The target was ribulose-5-phosphate 4-epimerase/fuculose-1-phosphate aldolase from Pseudonocardiaceae, possibly a single domain of it.

Target sequence: MEVDAAGLPTGPGVPSAEAGLHARIAAVSGAGAVVHVHALAPVQAAERWPGGVPLRDLEMLKGFGRAAHDDLVTIPVVQNGQDMRVLGDAFERGYRADTPALIVARHGVYVWGDDLRQARHRLECLEWLLRFVVS

Starting binder sequence: MLESYTIDVLLRNKKTGRLVFASLRLRWDPGNNSFEEVVITDDGLALFDTEELKEAEAFFYSEIRRFFREREERQ

In silico complex, binder last:
Amino acid sequence: MEVDAAGLPTGPGVPSAEAGLHARIAAVSGAGAVVHVHALAPVQAAERWPGGVPLRDLEMLKGFGRAAHDDLVTIPVVQNGQDMRVLGDAFERGYRADTPALIVARHGVYVWGDDLRQARHRLECLEWLLRFVVS
Amino acid sequence: MLESYTIDVLLRNKKTGRLVFASLRLRWDPGNNSFEEVVITDDGLALFDTEELKEAEAFFYSEIRRFFREREERQ
């Protein structure tokens, strides 16, 4: 389904209720791919760190596009809600170009990249990192 | 009784710059340890070349494997 920058359909079809956040992420980041999954580890991490999940001193951060072991990366966490404008605004307030991920509390995770291959790679790395810190 | 799981992606078409939203819905019967693949039903994917579609397919299957791994680990 083709959508505009607000995530609204530009032709026939019924949009996903969550398409608005995908579209906001793409508009702000310039990403060529935005993926959303309902993985467990991100949700668990956001329960422990509702203000943002700190990741540091882990080699896997290189796969997330960061310099090795000395980096601190804080994965932003926003509260779940039905209003895509509120979610998009919360996302945008915490947006950093060097942190291509967002956790929506009690819901799931968004990851993005220049294309689907990069977004998938980043998701795999992030899931490893988050599984490590919640274990 | 069937369960369902949805995987959502938004992709930027390289040729047109237009945004395409696509969903894969997996329906699964835990009682029979079997599944029905439910359609990637978005005509927007037809706007992508063969390699982009292979990457999307690989992504969807990797997420299906993760979904079942997580269910197994929780049991």

All structures and binding effects described here were computed rather than measured, and may be mistaken.

## Trial 1: Y5Q + R12F + E63I + E70L

On the binder's first strand, Y5 grazed target V37 and H38, while R12 hydrogen-bonded to the backbone of target A26, A31 and G32. On its second helix, E63 lay against target V37 and E70 hydrogen-bonded to the backbone of target L40. Under this variant, predicted binding was strongly disfavoured relative to the starting design, which remained the current lead. No reliable complex emerged. Losing side-chain hydrogen bonding at positions 12 and 70 may have contributed.

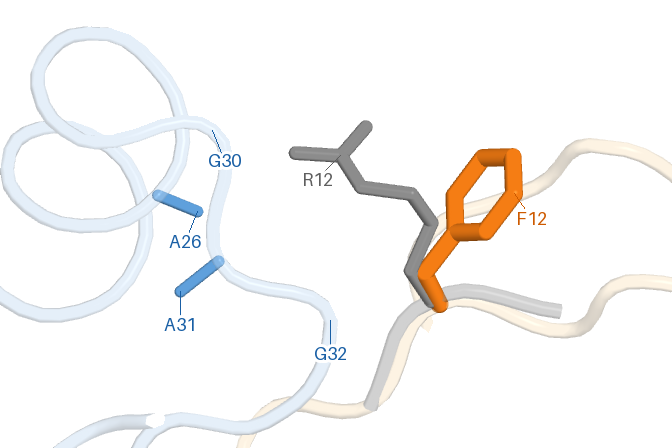
R12F near target A26, G30, A31 and G32, with the old side chain gray, the new one orange and target residues blue. Here and below, any dashes link polar atoms that lie close in one sampled model; the text goes by what most predictions agree on, which may be fewer bonds.

## Trial 2: I7A + L45A + R71D

Binder I7, on the first strand, brushed target H36; the helical L45 and R71 had no lasting contact. Predicted affinity was similar to that of the current lead, which was retained. A7 stayed marginal, and the binder gained hydrogen bonds from T6 to target H38 while losing D42's hold on target M1. These peripheral changes apparently balanced out.

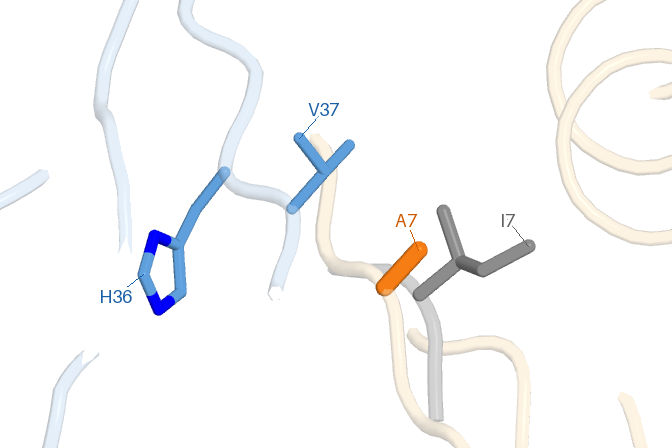
I7A beside target H36 and V37.

## Trial 3: D8S + F59Q + E70H

Binder D8 paired its backbone with target H36, close to the like-charged target E18. F59, on the second helix, rested on target V35, L116 and R120, and E70 engaged target L40. With these replacements, binding was predicted to be far poorer, and they were dropped. No dependable pose was found. Putting polar glutamine on a largely hydrophobic patch was one plausible cause.

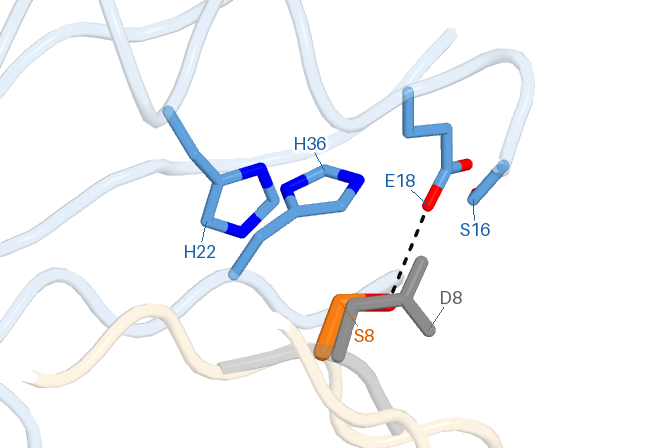
D8S near target S16, E18, H22 and H36.

## Trial 4: D43V + F59W + R66E

Binder D43, on the first helix, made no stable contact. F59 covered the target's V35 patch, and R66, on the second helix, met target A39 and formed a salt bridge with target E127. The change hurt predicted binding and was discarded. The binder shifted, leaving W59 against only target L116 and E66 grazing target R120. Tryptophan may have been too bulky, and glutamate could not pair with target E127.

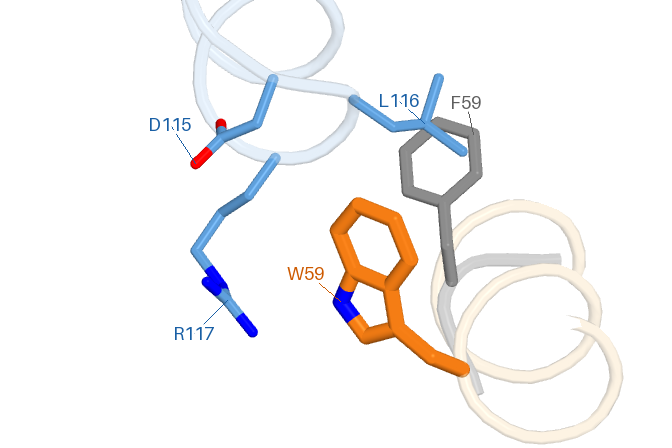
F59W with target D115, L116 and R117, the old binder overlaid on the new pose.

## Trial 5: V20Y + D42Q + E70D

Binder V20, on the second strand, skimmed target M1 and E2. Loop residue D42 hydrogen-bonded to the backbone of target M1, and E70 to that of target L40. Predicted binding held, and the current lead stood. Y20 and Q42 made no lasting contact, suggesting that the old contacts there were dispensable. D70 kept the hydrogen bond despite being shorter.

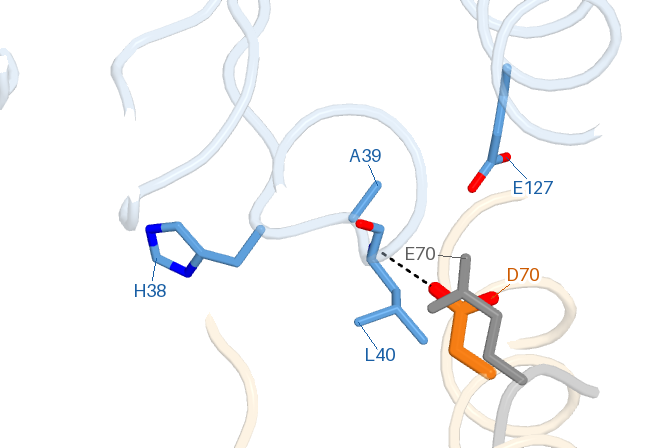
E70D near target H38, A39, L40 and E127.

## Trial 6: Y5N + L11V + F60L + E63Q

On the binder's first strand, Y5 grazed target V37 and H38, and L11 leaned on target A33 and L116. On the second helix, F60 had no regular contact and E63 touched target V37. Swapping these in gave a stronger predicted binder, which became the current lead. V11 retained target L116 and Q63 retained target V37, while binder D8, V9 and A58 gained packing with target H22, L116 and R120, respectively. Removing a negative charge near target E124 and E127 may have helped, but no replacement was isolated.

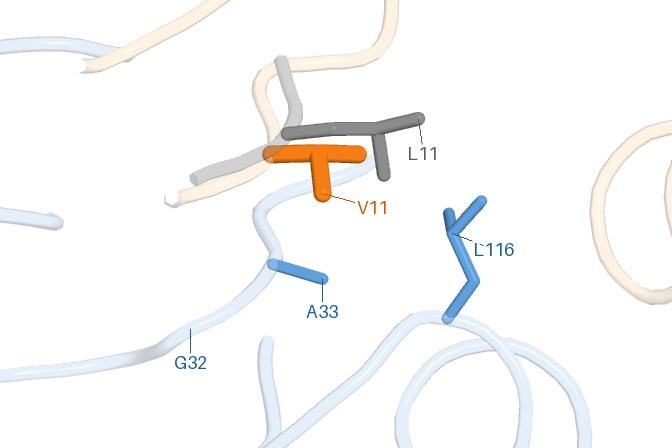
L11V with target G32, A33 and L116.

## Trial 7: I7A

In the current lead, binder I7 rested against target V37. Under I7A, the predicted interaction was essentially unaffected, and the replacement was not adopted. Alanine only brushed target H36 and V37, so the larger side chain seemed to add little.

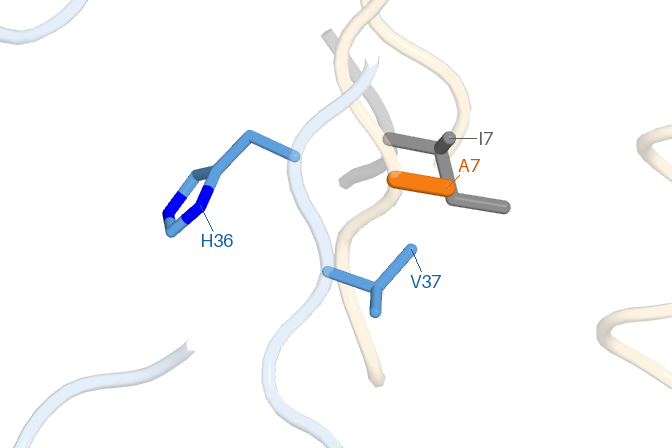
I7A next to target H36 and V37.

## Trial 8: E70D

Binder E70 lay against target L40 and hydrogen-bonded to its backbone. The variant's predicted affinity was lower than the current lead's, and it was rejected. D70 lost that bond and only grazed target A39 and L40; binder S62 also lost a hydrogen bond to target E124. Aspartate had kept the L40 bond in trial 5, so its shorter reach probably sufficed only in some settings.

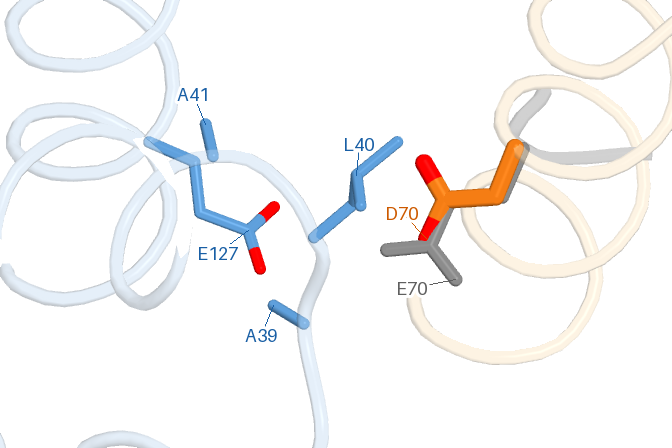
E70D with target A39, L40, A41 and E127.

## Trial 9: D8E + K14Y + E70R

Binder D8 made backbone hydrogen bonds with target H22 and H36, loop residue K14 had no stable contact, and E70 held target L40. With these replacements, binding was expected to be far poorer, so the current lead stayed. The complex could not be modelled reliably. A longer acid might have approached target E18 too closely, and arginine could not accept a hydrogen bond as glutamate could.

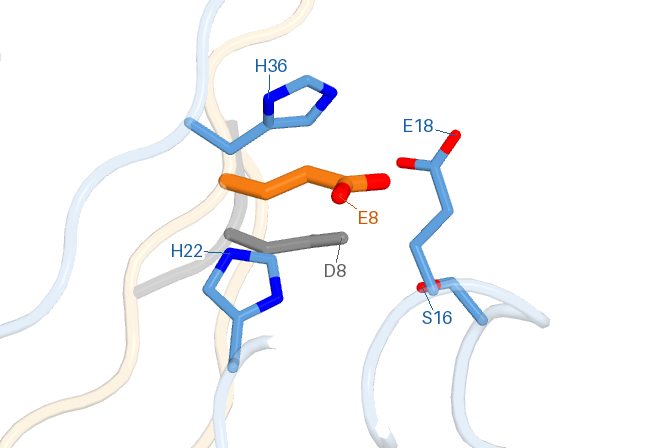
D8E near target S16, E18, H22 and H36.

## Trial 10: Q63M

Binder Q63, midway along the second helix, sat against target V37. The change severely hurt predicted binding and was discarded. M63 turned to target R120 and L123 instead, and binder E55 lost its packing with target L116 and R117. Methionine may have drawn the helix into a less favourable fit, despite making new hydrophobic contact.

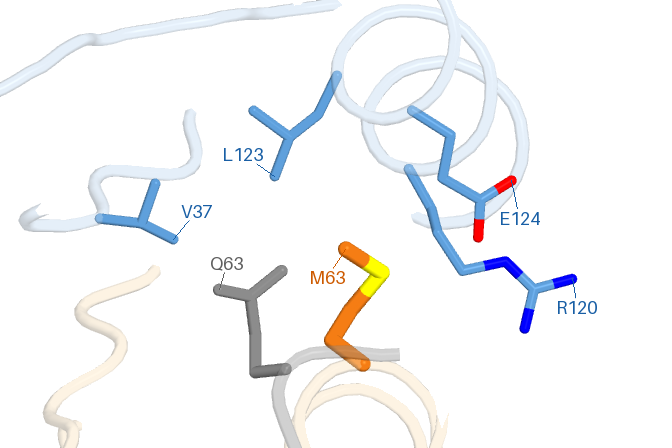
Q63M with target V37, R120, L123 and E124.

## Trial 11: D43E + A58S + R66Q

Binder D43 skimmed target M1. On the second helix, A58 lay against target R120, and R66 against target A39 and E127. Predicted binding worsened sharply, and none was kept. E43 remained marginal, S58 only grazed target R120, and Q66 hardly reached target E127 and R131. Binder R69 also lost a salt bridge to target E127. Looser packing along the helix was the likely cost.

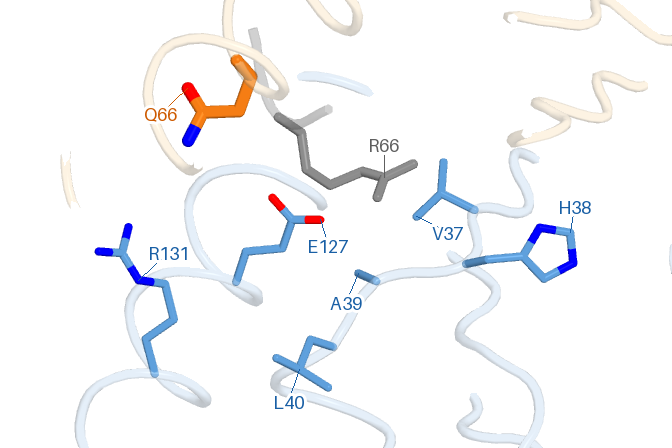
R66Q with target V37, H38, A39, L40, E127 and R131.

## Trial 12: R25P

Binder R25, on the second strand, had no persistent contact with the target. Swapping in proline gave a much weaker predicted binder, which was rejected. P25 made no contact either, but the pose moved. Proline lacks a backbone amide hydrogen and restricts the chain, so it probably distorted the sheet supporting the interface.

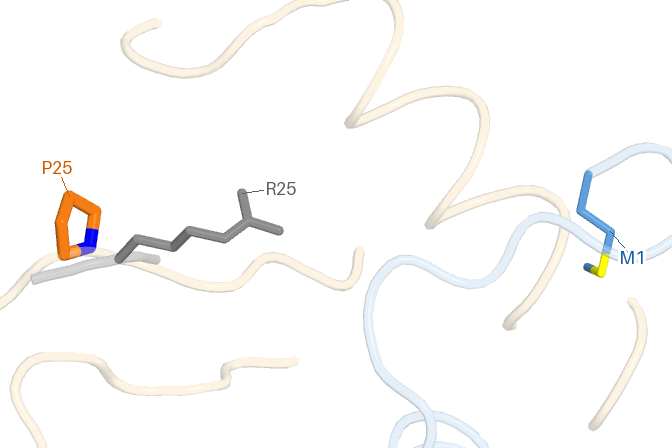
R25P shown with target M1.

## Trial 13: T6H + E52I + A56F + R66Y

Binder T6, on the first strand, brushed target H36 and H38. On the second helix, E52 and A56 grazed target L116, and R66 met target A39 and E127. The predicted interaction was about unchanged, and the current lead was retained. I52 and F56 gained packing around target L116, while Y66 contacted target L40, A41 and R131 and hydrogen-bonded to target Q44. Contacts lost by binder D8 and E55 may have offset these gains.

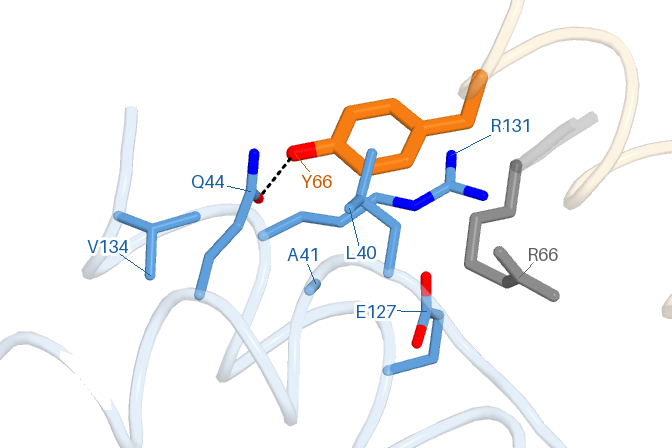
R66Y with target L40, A41, Q44, E127, R131 and V134, the old binder overlaid on the new pose.

## Trial 14: R25H + D42T + E70Y

Binder R25 made no lasting contact, D42 skimmed target M1, and E70 held the backbone of target L40. Predicted affinity was lower than the current lead's, and the variant was dropped. H25 and T42 did not engage the target, while Y70 left target L40 to stack and hydrogen-bond with target R131. That exchange may have been unfavourable, although it was not tested alone.

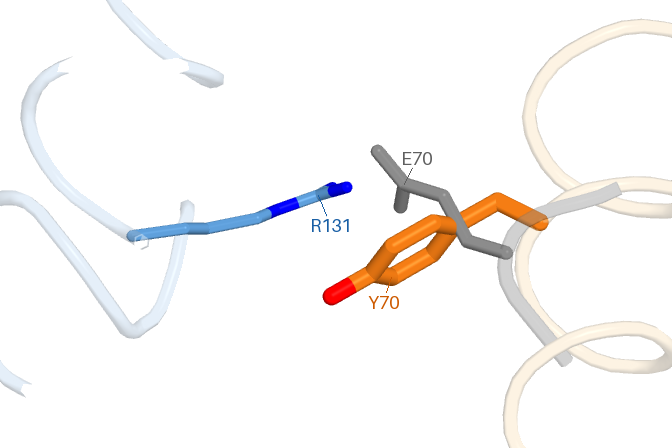
E70Y with target R131, the old binder overlaid on the new pose.

## Trial 15: I7A + V9I + R18K

On the binder's first strand, I7 touched target V37, and V9 touched target V35 and L116. R18, on the second strand, had no stable contact at this stage. With these replacements, binding was predicted to be better, and the variant became the current lead. I9 kept both partners, K18 reached target E2, and A7 was again marginal. Because I7A alone had been neutral, the gain probably involved fuller packing by isoleucine, lysine's approach to an acid, or both.

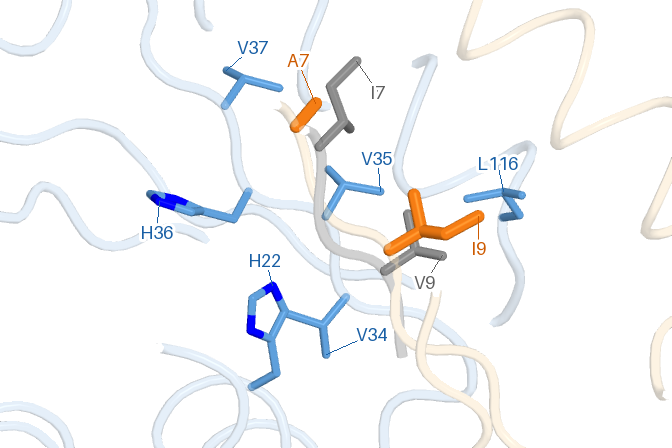
V9I and I7A with target H22, V34, V35, H36, V37 and L116.

## Trial 16: A7K + L19V + A56H

Binder A7 brushed target H36 and V37, and A56 brushed target L116. L19, on the second strand, paired its backbone with target V3 and lay against target A23 and A26. The change badly hurt predicted binding and was discarded. No trustworthy pose resulted. Valine may have underfilled the space beside the target's alanines, or the larger polar residues may have crowded the interface.

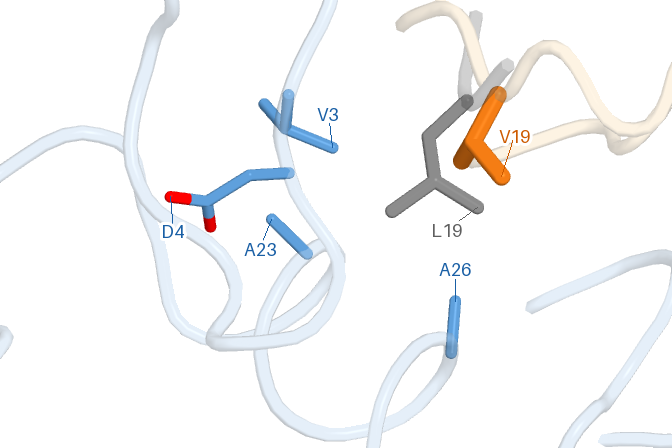
L19V near target V3, D4, A23 and A26.

## Trial 17: E51P + F59L + S62A + R71D

All four positions lay on the binder's second helix. E51 formed a salt bridge with target R117, F59 covered target V35, V37 and R120, S62 grazed target R120 and E124, and R71 made no regular contact. Predicted binding worsened greatly, and the current lead stood. No credible complex was obtained. Proline removed the salt bridge and may have disturbed the helix, but the cause was not isolated.

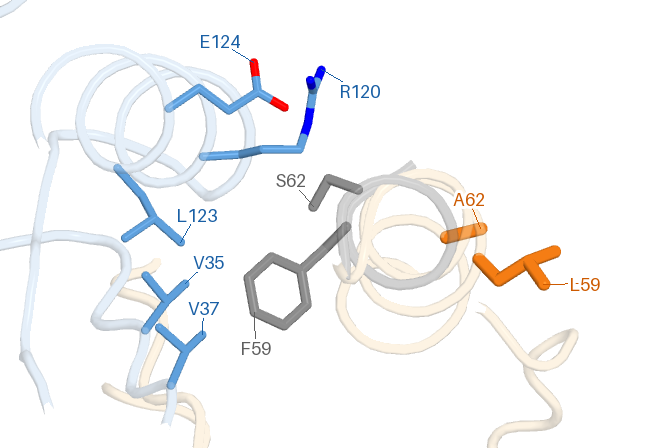
F59L and S62A with target V35, V37, R120, L123 and E124, the variant overlaid on the earlier design's pose.

## Trial 18: L10F + V11L + R12K

On the binder's first strand, L10 lay against target H22 and V34, V11 grazed target G32 and A33, and R12 hydrogen-bonded to the backbone of target A26, A31 and G32. Swapping these in gave a far weaker predicted binder, which was rejected. F10 and L11 gained packing, but K12 lost the bonds to target A26 and A31. Lysine probably could not reproduce arginine's spread of hydrogen-bond donors, though phenylalanine's bulk may also have mattered.

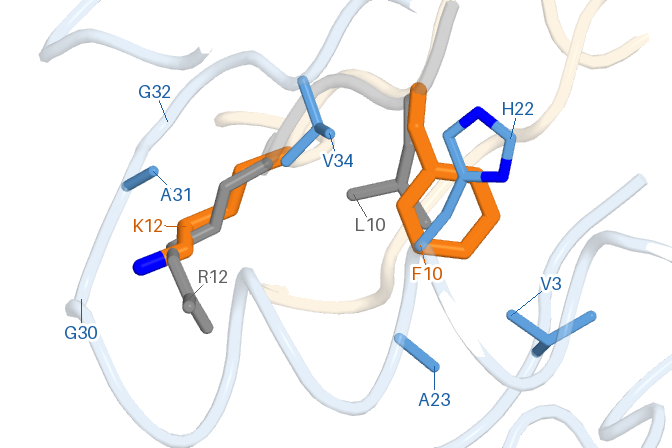
L10F and R12K with target V3, H22, A23, G30, A31, G32 and V34.

## Trial 19: F59L

Binder F59 rested on target V35, V37 and R120. Under F59L, the predicted interaction was favoured, and the variant became the current lead. L59 retained target V35 and R120, while binder Q63 gained a hydrogen bond to target E127 and binder D8 regained one to target H22. The smaller hydrophobic side chain probably let the helix settle better. This suggested that the loss in trial 17 arose from the accompanying replacements or their combination with leucine.

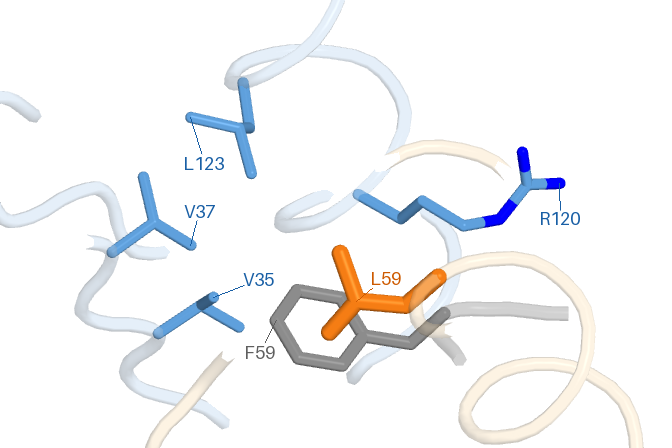
F59L with target V35, V37, R120 and L123.

## The resulting design

The best design overall carried Y5N + I7A + V9I + L11V + R18K + L59 in place of F59, together with F60L + E63Q. Its interface was modelled with confidence, and its predicted binding was far better than the starting design's.

Final binder sequence: MLESNTADILVRNKKTGKLVFASLRLRWDPGNNSFEEVVITDDGLALFDTEELKEAEALLYSQIRRFFREREERQ

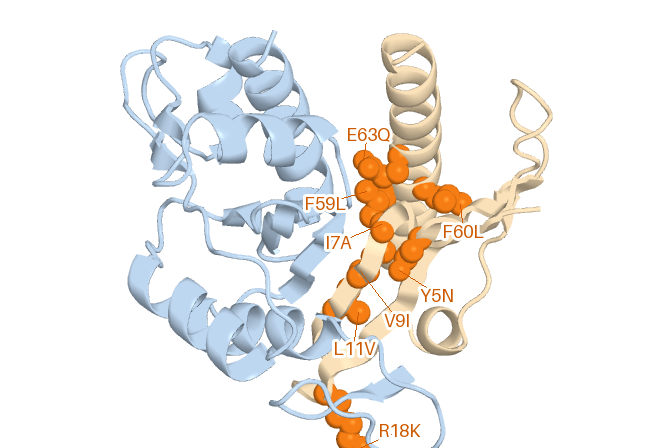
The final complex, with the target pale blue, the binder pale orange and side chains differing from the start as orange spheres.

## What the predictions favoured

The predictions favoured backbone pairing by two binder strands: D8, L10 and R12 with target H36, V34 and G32, and L19 and F21 with target V3 and M1. The best design kept hydrophobic side chains at binder positions 9, 10 and 21, against target L116 and the helix around target H22. It also kept arginine at 12 to reach the backbone of target A26 and A31.

Along the binder's second helix, the predictions favoured leucine at 59 against target V35 and R120, glutamine at 63 between target V37 and E127, and glutamate at 70 to reach the backbone of target L40. Binder E55 and A58 supplied a salt bridge and close packing with target R120. Position 66 appeared to need a large side chain such as arginine or tyrosine, whereas position 7 tolerated alanine.

The clearest replacements to avoid were proline at binder position 25, methionine at 63 and, in the improved design, aspartate at 70. Substituting binder D8, R12 or L19, or placing glutamine or tryptophan at 59, was also associated with poorer predicted binding, though only in combination with other replacements.